Side-chain substitutions in a minibinder against an excinuclease ABC C subunit domain protein

The target was a bacterial excinuclease ABC C subunit domain protein, with the sequence: MGSGPPATLCVALRAGIMVNMYFFTYVLKSKVDHKLYVGWTIDLKKRLDQHNKGLVESTKSRKPFKLVYFEGCLSKEKAIRREKQLKTGFGRAYLKRRI

The starting design was a minibinder of 94 residues: DDKEILKEFIKHLLGQVPDDDEEHKEEIEEIKNNLKEFIEELEDVKSKKDLKKLFEKFAEKAVKILQKIKDEDFLEYAQNVFQIALQLIAMFLQ

Predicted starting complex, target first:
């Protein structure tokens, strides 16, 4: 019997318990101005809802939004760094090819 | 609607799985099929109880796929994909 994934991972997956906490760098597109917004979060569902309910001051006037891209990673610092990268001109060119 | 949002999250993840990795072609197809089946079966979900059952089915298939993978780097990739999917689905079980 070969070993599969670690027993802890298998149990966690079946029980719905996350072994790792993923951080998301995400990109929204405003349906009002058609421009992008880049952010990061640990909860995409909650954050998208916050933007669309007008609870995020910086995007309140631009709602509603559509999620058009995200990346997951295991480091908060990497997600923050990626957010900054995607806000640059280089980041915009990258997103244009992916959206 | 929560169901449509979740479907879009999983479709985006599915679109990120590579099409042109010849070395892991069969494993990639199994990963994609598990994600596609979740999306298709999500249409019939009418409650959080239904979603929990579908989540458990998805997780069981994910474990079976992971158990077939011998390449440690590709296993890590596949684990990340399935863990991200499970985290996304779990956001809708609360």
């Amino acid at each position: 019997m070969g070993s599969g994934p670690p027993a802890t991972l298998c149990v966690a997956l079946r029980a719905g318990i996350m072994v790792n906490m993923y951080f998301f760098t995400y990109v929204l597109k405003s349906k009002v101005d058609h421009k992008l917004y880049v952010g990061w979060t640990i909860d995409l569902k909650k954050r998208l809802d916050q933007h669309n309910k007008g609870l995020v001051e910086s995007t309140k006037s631009r709602k509603p939004f559509k999620l058009v891209y995200f990346e997951g990673c295991l480091s908060k610092e990497k997600a923050i760094r990626r957010e900054k990268q995607l806000k640059t001109g280089f980041g915009r060119a990258y997103l244009k090819r992916r959206i | 609607d929560d169901k449509e949002i979740l479907k879009e999250f999983i479709k985006h993840l599915l679109g990120q799985v590579p099409d042109d990795d010849e070395e892991h072609k069969e494993e990639i197809e199994e990963i994609k099929n598990n994600l596609k089946e979740f999306i298709e079966e999500l249409e019939d979900v009418k409650s959080k109880k239904d979603l929990k059952k579908l989540f458990e089915k998805f997780a069981e298939k994910a474990v079976k796929i992971l158990q077939k993978i011998k390449d440690e780097d590709f296993l890590e990739y596949a684990q990340n994909v399935f863990q991200i999917a499970l985290q996304l689905i779990a956001m809708f079980l609360q």

All structures and effects on binding described here were computed rather than measured, and the predictions may be mistaken.

The first design had methionine in place of Leu88, a residue of the binder's fourth helix that lay against the target's Phe24 and Phe70. The model predicted a much weaker interface, and the starting design remained the running best. Met88 reached only Phe70, and the binder's Met91 lost contact with the target's Leu44. Branched leucine probably fitted these aromatic rings better than a flexible, unbranched chain.

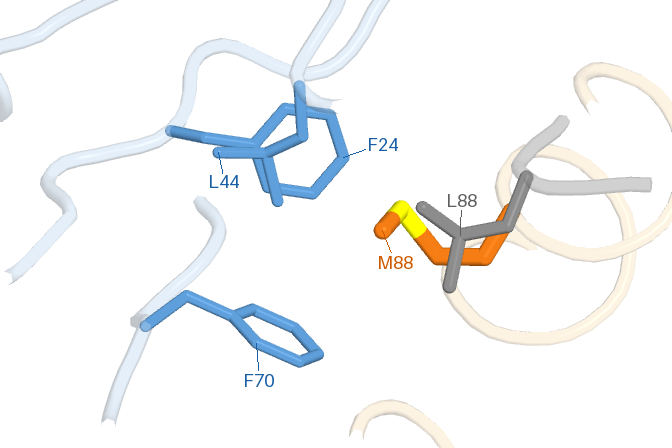
Methionine (orange) in place of Leu88 (gray), with the target's Phe24, Leu44 and Phe70 in blue. Only one of the repeated predictions is pictured each time, with dashes for its possible hydrogen bonds; some don't hold up in repeat predictions, and the text doesn't count them.

The second design put asparagine in place of Met91, which touched the target's Phe24, Asp43, Leu44 and Lys45. The computed verdict on binding was neutral, and methionine was retained. Asn91 traded that packing for a hydrogen bond to Asp43, while the binder's Gln87 gained one to the backbone of the target's Ile42. The polar gains may have offset the nonpolar losses.

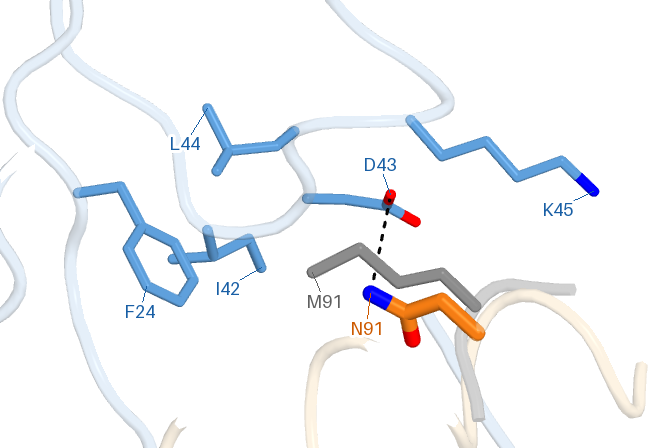
Asparagine in place of Met91, with the target's Phe24 and Ile42 to Lys45.

Next came arginine in place of Gln16, a first-helix residue hydrogen-bonded to the backbone of the target's Phe70. Predicted binding was on par with the running best, which stood. Arg16 preserved the bond and met the target's Glu71, and the binder's Leu75 reached the target's Gly4 and Pro5, but the added contacts brought no evident benefit.

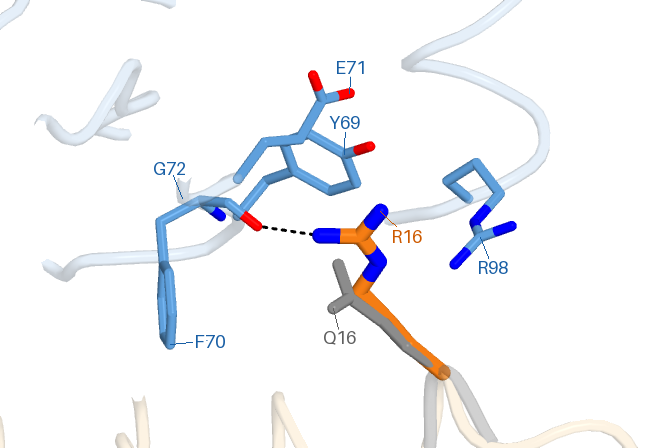
Arginine in place of Gln16, with the target's Tyr69 to Gly72 and Arg98.

The fourth design combined aspartate in place of His12 with phenylalanine in place of Gln87. His12 had rested against the target's Tyr69 and Phe70, and Gln87 against its Met18, Tyr22 and Phe24; they formed hydrogen bonds to the backbones of Phe70 and Tyr22, respectively. According to the model, the pair greatly weakened the interface, and it was discarded. No reliable bound arrangement emerged. A charge beside aromatic rings or the loss of a backbone bond could have been responsible, but the two substitutions could not be judged separately.

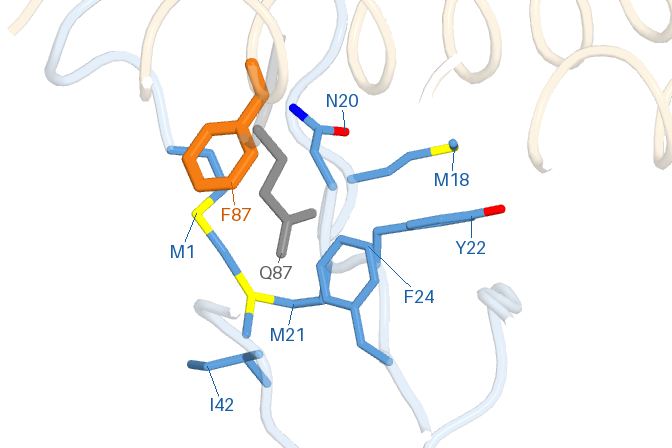
Phenylalanine in place of Gln87, with target residues including Met18, Tyr22 and Phe24.

The fifth design had tyrosine in place of Phe92, which lay against the target's Lys45 near the end of the fourth helix. The predicted effect was strongly unfavorable, so phenylalanine stayed. Tyr92 still touched Lys45, but the binder's Phe9 and Met91 parted from the target's Lys45 and Leu44, respectively. The added hydroxyl apparently disturbed the neighboring nonpolar packing.

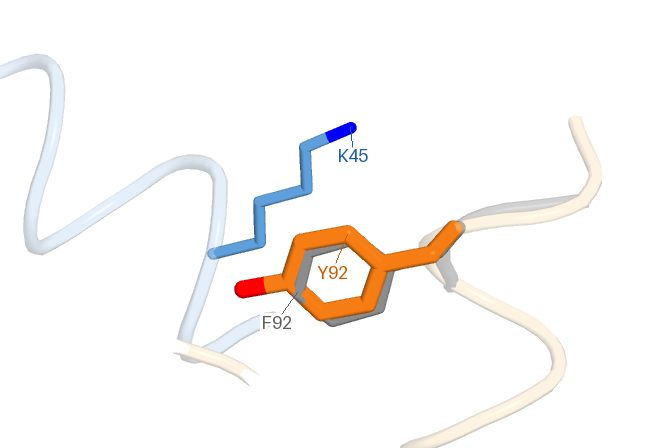
Tyrosine in place of Phe92, with the target's Lys45.

The sixth design carried tyrosine in place of Gln79 and histidine in place of Phe92, fourth-helix residues that touched the target's Leu9 and Lys45, respectively. It was expected to bind far more loosely than the running best and was dropped. Both contacts survived, and Tyr79 added a hydrogen bond to the target's Asn20. However, the binder's Asn80 lost its packing with the target's Tyr22, as did Met91 with the target's Leu44 and Lys45. A more polar ring at position 92 was a plausible cause, although Tyr79 may have contributed.

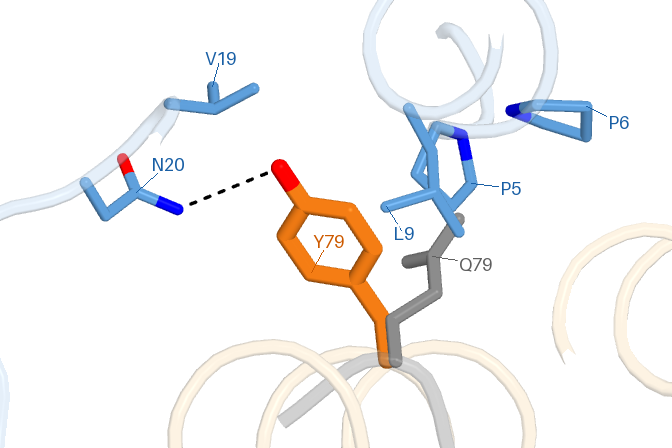
Tyrosine in place of Gln79, with target residues including Leu9 and Asn20.

The seventh design put arginine in place of Gln83, which sat on the fourth helix against the target's Leu9 and Tyr22 and hydrogen-bonded to its Asn20. The model indicated a severely weakened interface, and glutamine was kept. Arg83 held only Tyr22. The binder newly touched the target's Arg14 and Ile17, but its own Gln87 and Met91 each lost some packing. The longer, charged side chain probably could not reproduce the fit of the neutral amide.

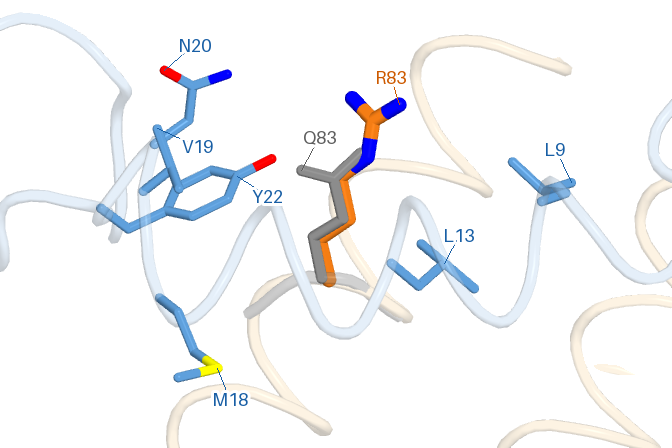
Arginine in place of Gln83, with target residues including Leu9, Asn20 and Tyr22.

The eighth design had valine in place of the adjacent Phe82, which made no consistent contact with the target. The computed verdict was favorable, and this became the running best. Val82 only grazed the target's Leu13. Elsewhere, the binder's Glu60 formed a salt bridge with the target's Arg14, and Leu75 settled against the target's Gly4 and Pro5, though Gln87 left the target's Met18. The benefit seemed indirect, with a smaller side chain perhaps letting the helices seat differently.

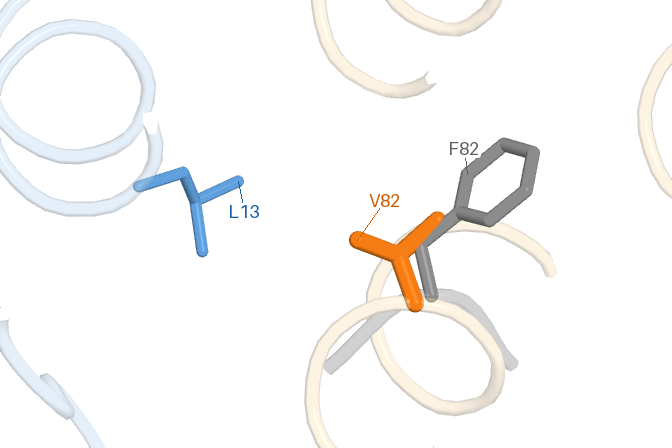
Valine in place of Phe82, with the target's Leu13.

On this background, the ninth design introduced tryptophan in place of Ile5, which brushed the target's Leu48 from the first helix, and phenylalanine in place of Leu66, which met the target's Pro5 from the third. Binding was predicted to be looser, and neither was adopted. Trp5 lay against the target's Lys45, Leu48 and Asp49, whereas Phe66 merely skimmed its Ile17. The binder shifted, gaining contacts with the target's Ala15 and Met18 but losing the salt bridge to Arg14. The extra bulk may have displaced more useful interactions than it supplied.

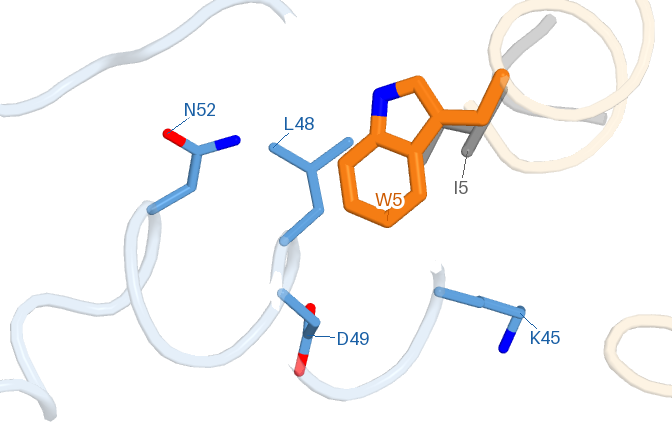
Tryptophan in place of Ile5, with the target's Lys45, Leu48, Asp49 and Asn52.

The tenth design had glutamine in place of Phe92, beside the target's Lys45. The modelled interface was much weaker, and the running best was unchanged. Gln92 maintained the contact, but the binder moved, and the losses included that of its Phe9 with the target's Leu48. Every more polar replacement at position 92 had touched Lys45, suggesting that the nonpolar ring mattered for supporting the surrounding packing.

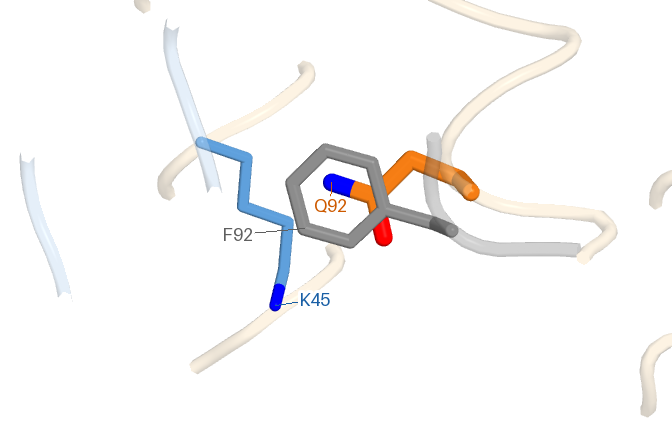
Glutamine in place of Phe92, with the target's Lys45.

The eleventh design put arginine in place of Phe55, a third-helix residue resting on the target's loop residues Gly16 and Met18. The predicted effect on binding was favorable, and Arg55 joined Val82 in the running best. Arginine made only glancing contact with the target's Ala15 and Gly16. On the fourth helix, Val82 closed on the target's Leu13, Gln83 hydrogen-bonded to the target's Tyr22, and Gln87 took over from Leu86 against the target's Met18. A flexible, water-compatible side chain may have allowed that helix to sit better.

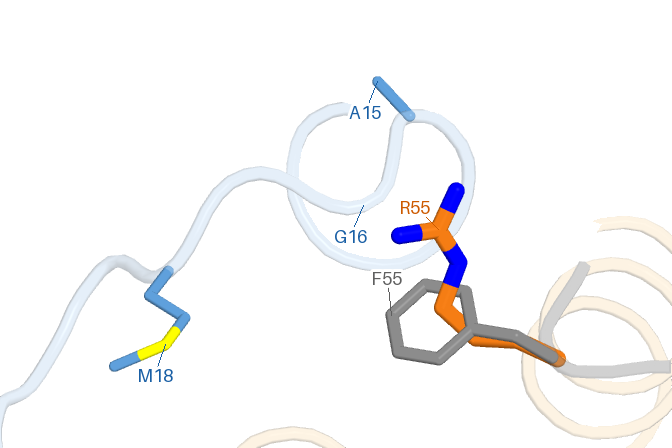
Arginine in place of Phe55, with the target's Ala15, Gly16 and Met18.

The twelfth design had isoleucine in place of Val82, by then lodged against the target's Leu13. Its expected affinity was similar to that of the running best, so valine remained. Ile82 touched Leu13 only lightly, and the binder's Gln83 lost its hydrogen bond to the target's Tyr22. Either branched aliphatic residue appeared acceptable here.

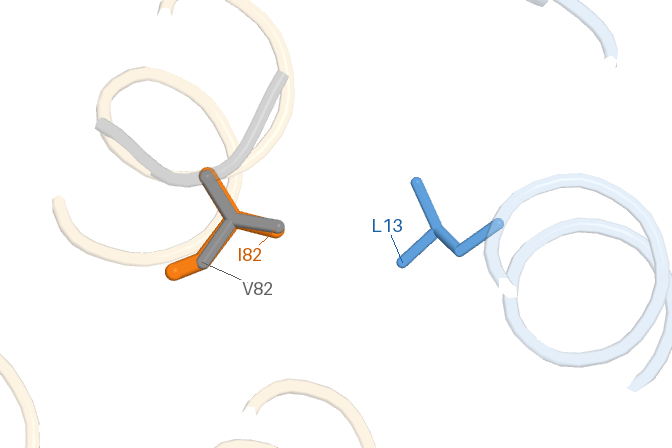
Isoleucine in place of Val82, with the target's Leu13.

The thirteenth design put tyrosine in place of Val63, which extended from the third helix to Cys10, Leu13 and Arg14 on a target helix. The model predicted a weaker interface, and the substitution was set aside. Tyr63 retained only Cys10, and the binder's Gln83 again lost its bond to the target's Tyr22. The ring was probably too large for the space between the helices.

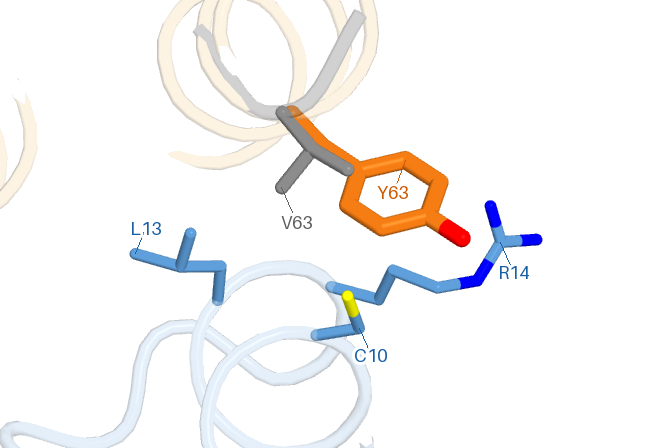
Tyrosine in place of Val63, with the target's Cys10, Leu13 and Arg14.

The fourteenth design combined isoleucine in place of His12, then touching the target's Val68 and Phe70, with glycine in place of Gln16, which bonded to the Phe70 backbone. For this pair the computed verdict was favorable, and both were carried forward. Ile12 spread along the target's strand from Leu67 to Phe70, while Gly16 made no lasting contact. Broader hydrophobic coverage plausibly outweighed the lost hydrogen bond, although neither substitution was examined alone.

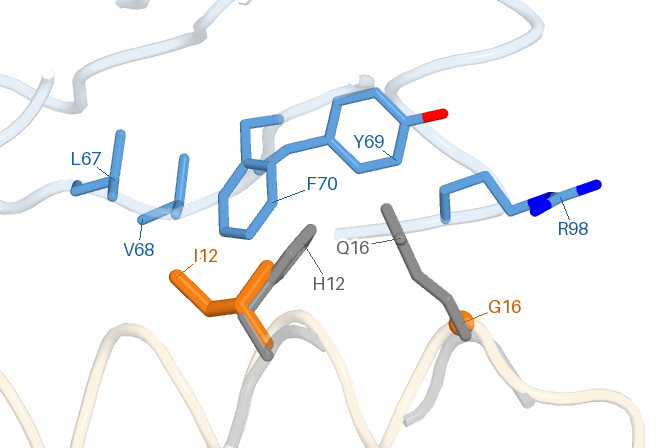
Isoleucine in place of His12 and glycine in place of Gln16, with the target's Leu67 to Phe70 and Arg98.

The fifteenth design had aspartate in place of Ile12, on that same strand contact, and tyrosine in place of Phe9, which sat among the target's Leu44, Lys45, Leu48 and Leu67. It was predicted to bind far more loosely and was discarded. The binder could not be placed with confidence. Both substitutions brought polar groups to a largely hydrophobic surface; Asp12, shared with the fourth design, was a likely contributor but was never isolated.

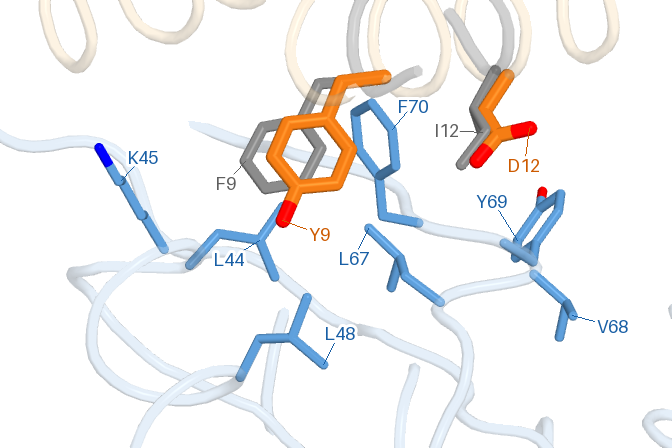
Tyrosine in place of Phe9 and aspartate in place of Ile12, with target residues including Leu44, Leu48, Leu67 and Phe70.

The sixteenth design put valine in place of Ala59, which grazed the target's Leu13 and Arg14 from the third helix, and aspartate in place of Asn80, which touched and hydrogen-bonded to the target's Tyr22. The modelled interface was about as strong as before, and neither was kept. Val59 made fuller contact and Asp80 preserved both interactions, but the binder's Val82 and Leu86 left Leu13, and its Gln83 lost the bond to Tyr22. Gains and losses may have cancelled.

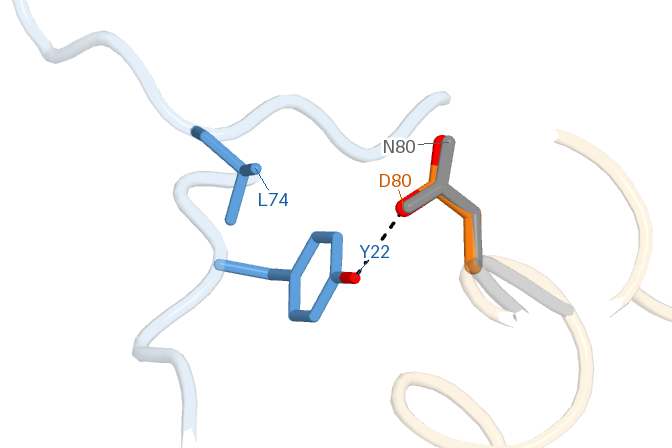
Aspartate in place of Asn80, with the target's Tyr22 and Leu74.

The seventeenth design had aspartate in place of Glu60, the third-helix residue salt-bridged to the target's Arg14. Predicted binding was level with the running best, and glutamate stayed. Asp60 formed the same bridge, suggesting that charge mattered more than length.

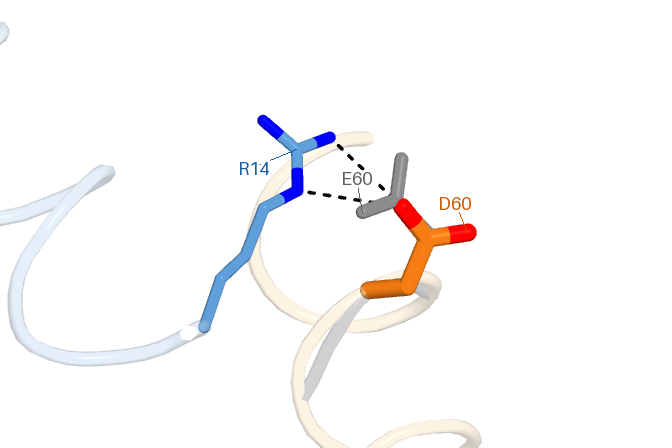
Aspartate in place of Glu60, with the target's Arg14.

The best design overall was therefore the fourteenth, which carried Ile12, Gly16, Arg55 and Val82 and was predicted to bind far better than the starting design, with a confidently modelled interface. Its sequence was: DDKEILKEFIKILLGGVPDDDEEHKEEIEEIKNNLKEFIEELEDVKSKKDLKKLREKFAEKAVKILQKIKDEDFLEYAQNVVQIALQLIAMFLQ

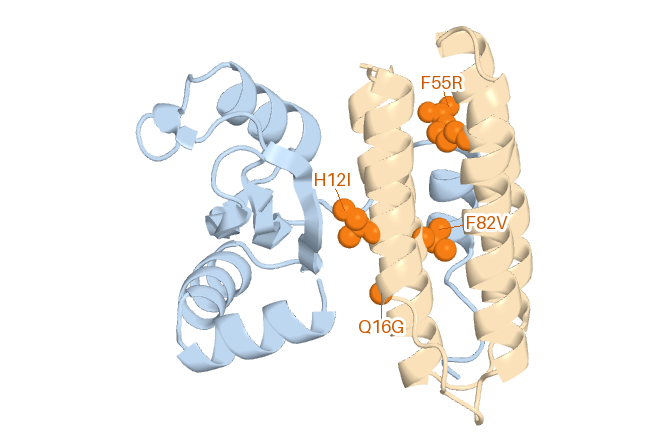
The final complex, with the target pale blue, the binder pale orange and side chains differing from the start shown as orange spheres.

Taken together, the predictions favored nonpolar binder residues over the target's Phe24, Leu44, Lys45, Leu48 and Leu67 to Phe70: phenylalanine at positions 9 and 92, isoleucine at 12 and leucine at 88. Beside this patch, they favored retaining the binder's Gln83 and Gln87, with asparagine or aspartate at 80, for hydrogen bonds around the target's Asn20 and Tyr22. The target helix bearing Leu13 and Arg14 was best matched by compact aliphatic residues at binder positions 63 and 82 and an acidic one at 60, with arginine preferred to phenylalanine at 55. Binder positions 16 and 91 appeared more tolerant. The predictions argued against greater polarity at 92, methionine at 88, arginine at 83 and large rings at 63 or 82. On the less certain evidence of paired substitutions, they also disfavored aspartate at 12 and added bulk at 5 and 66.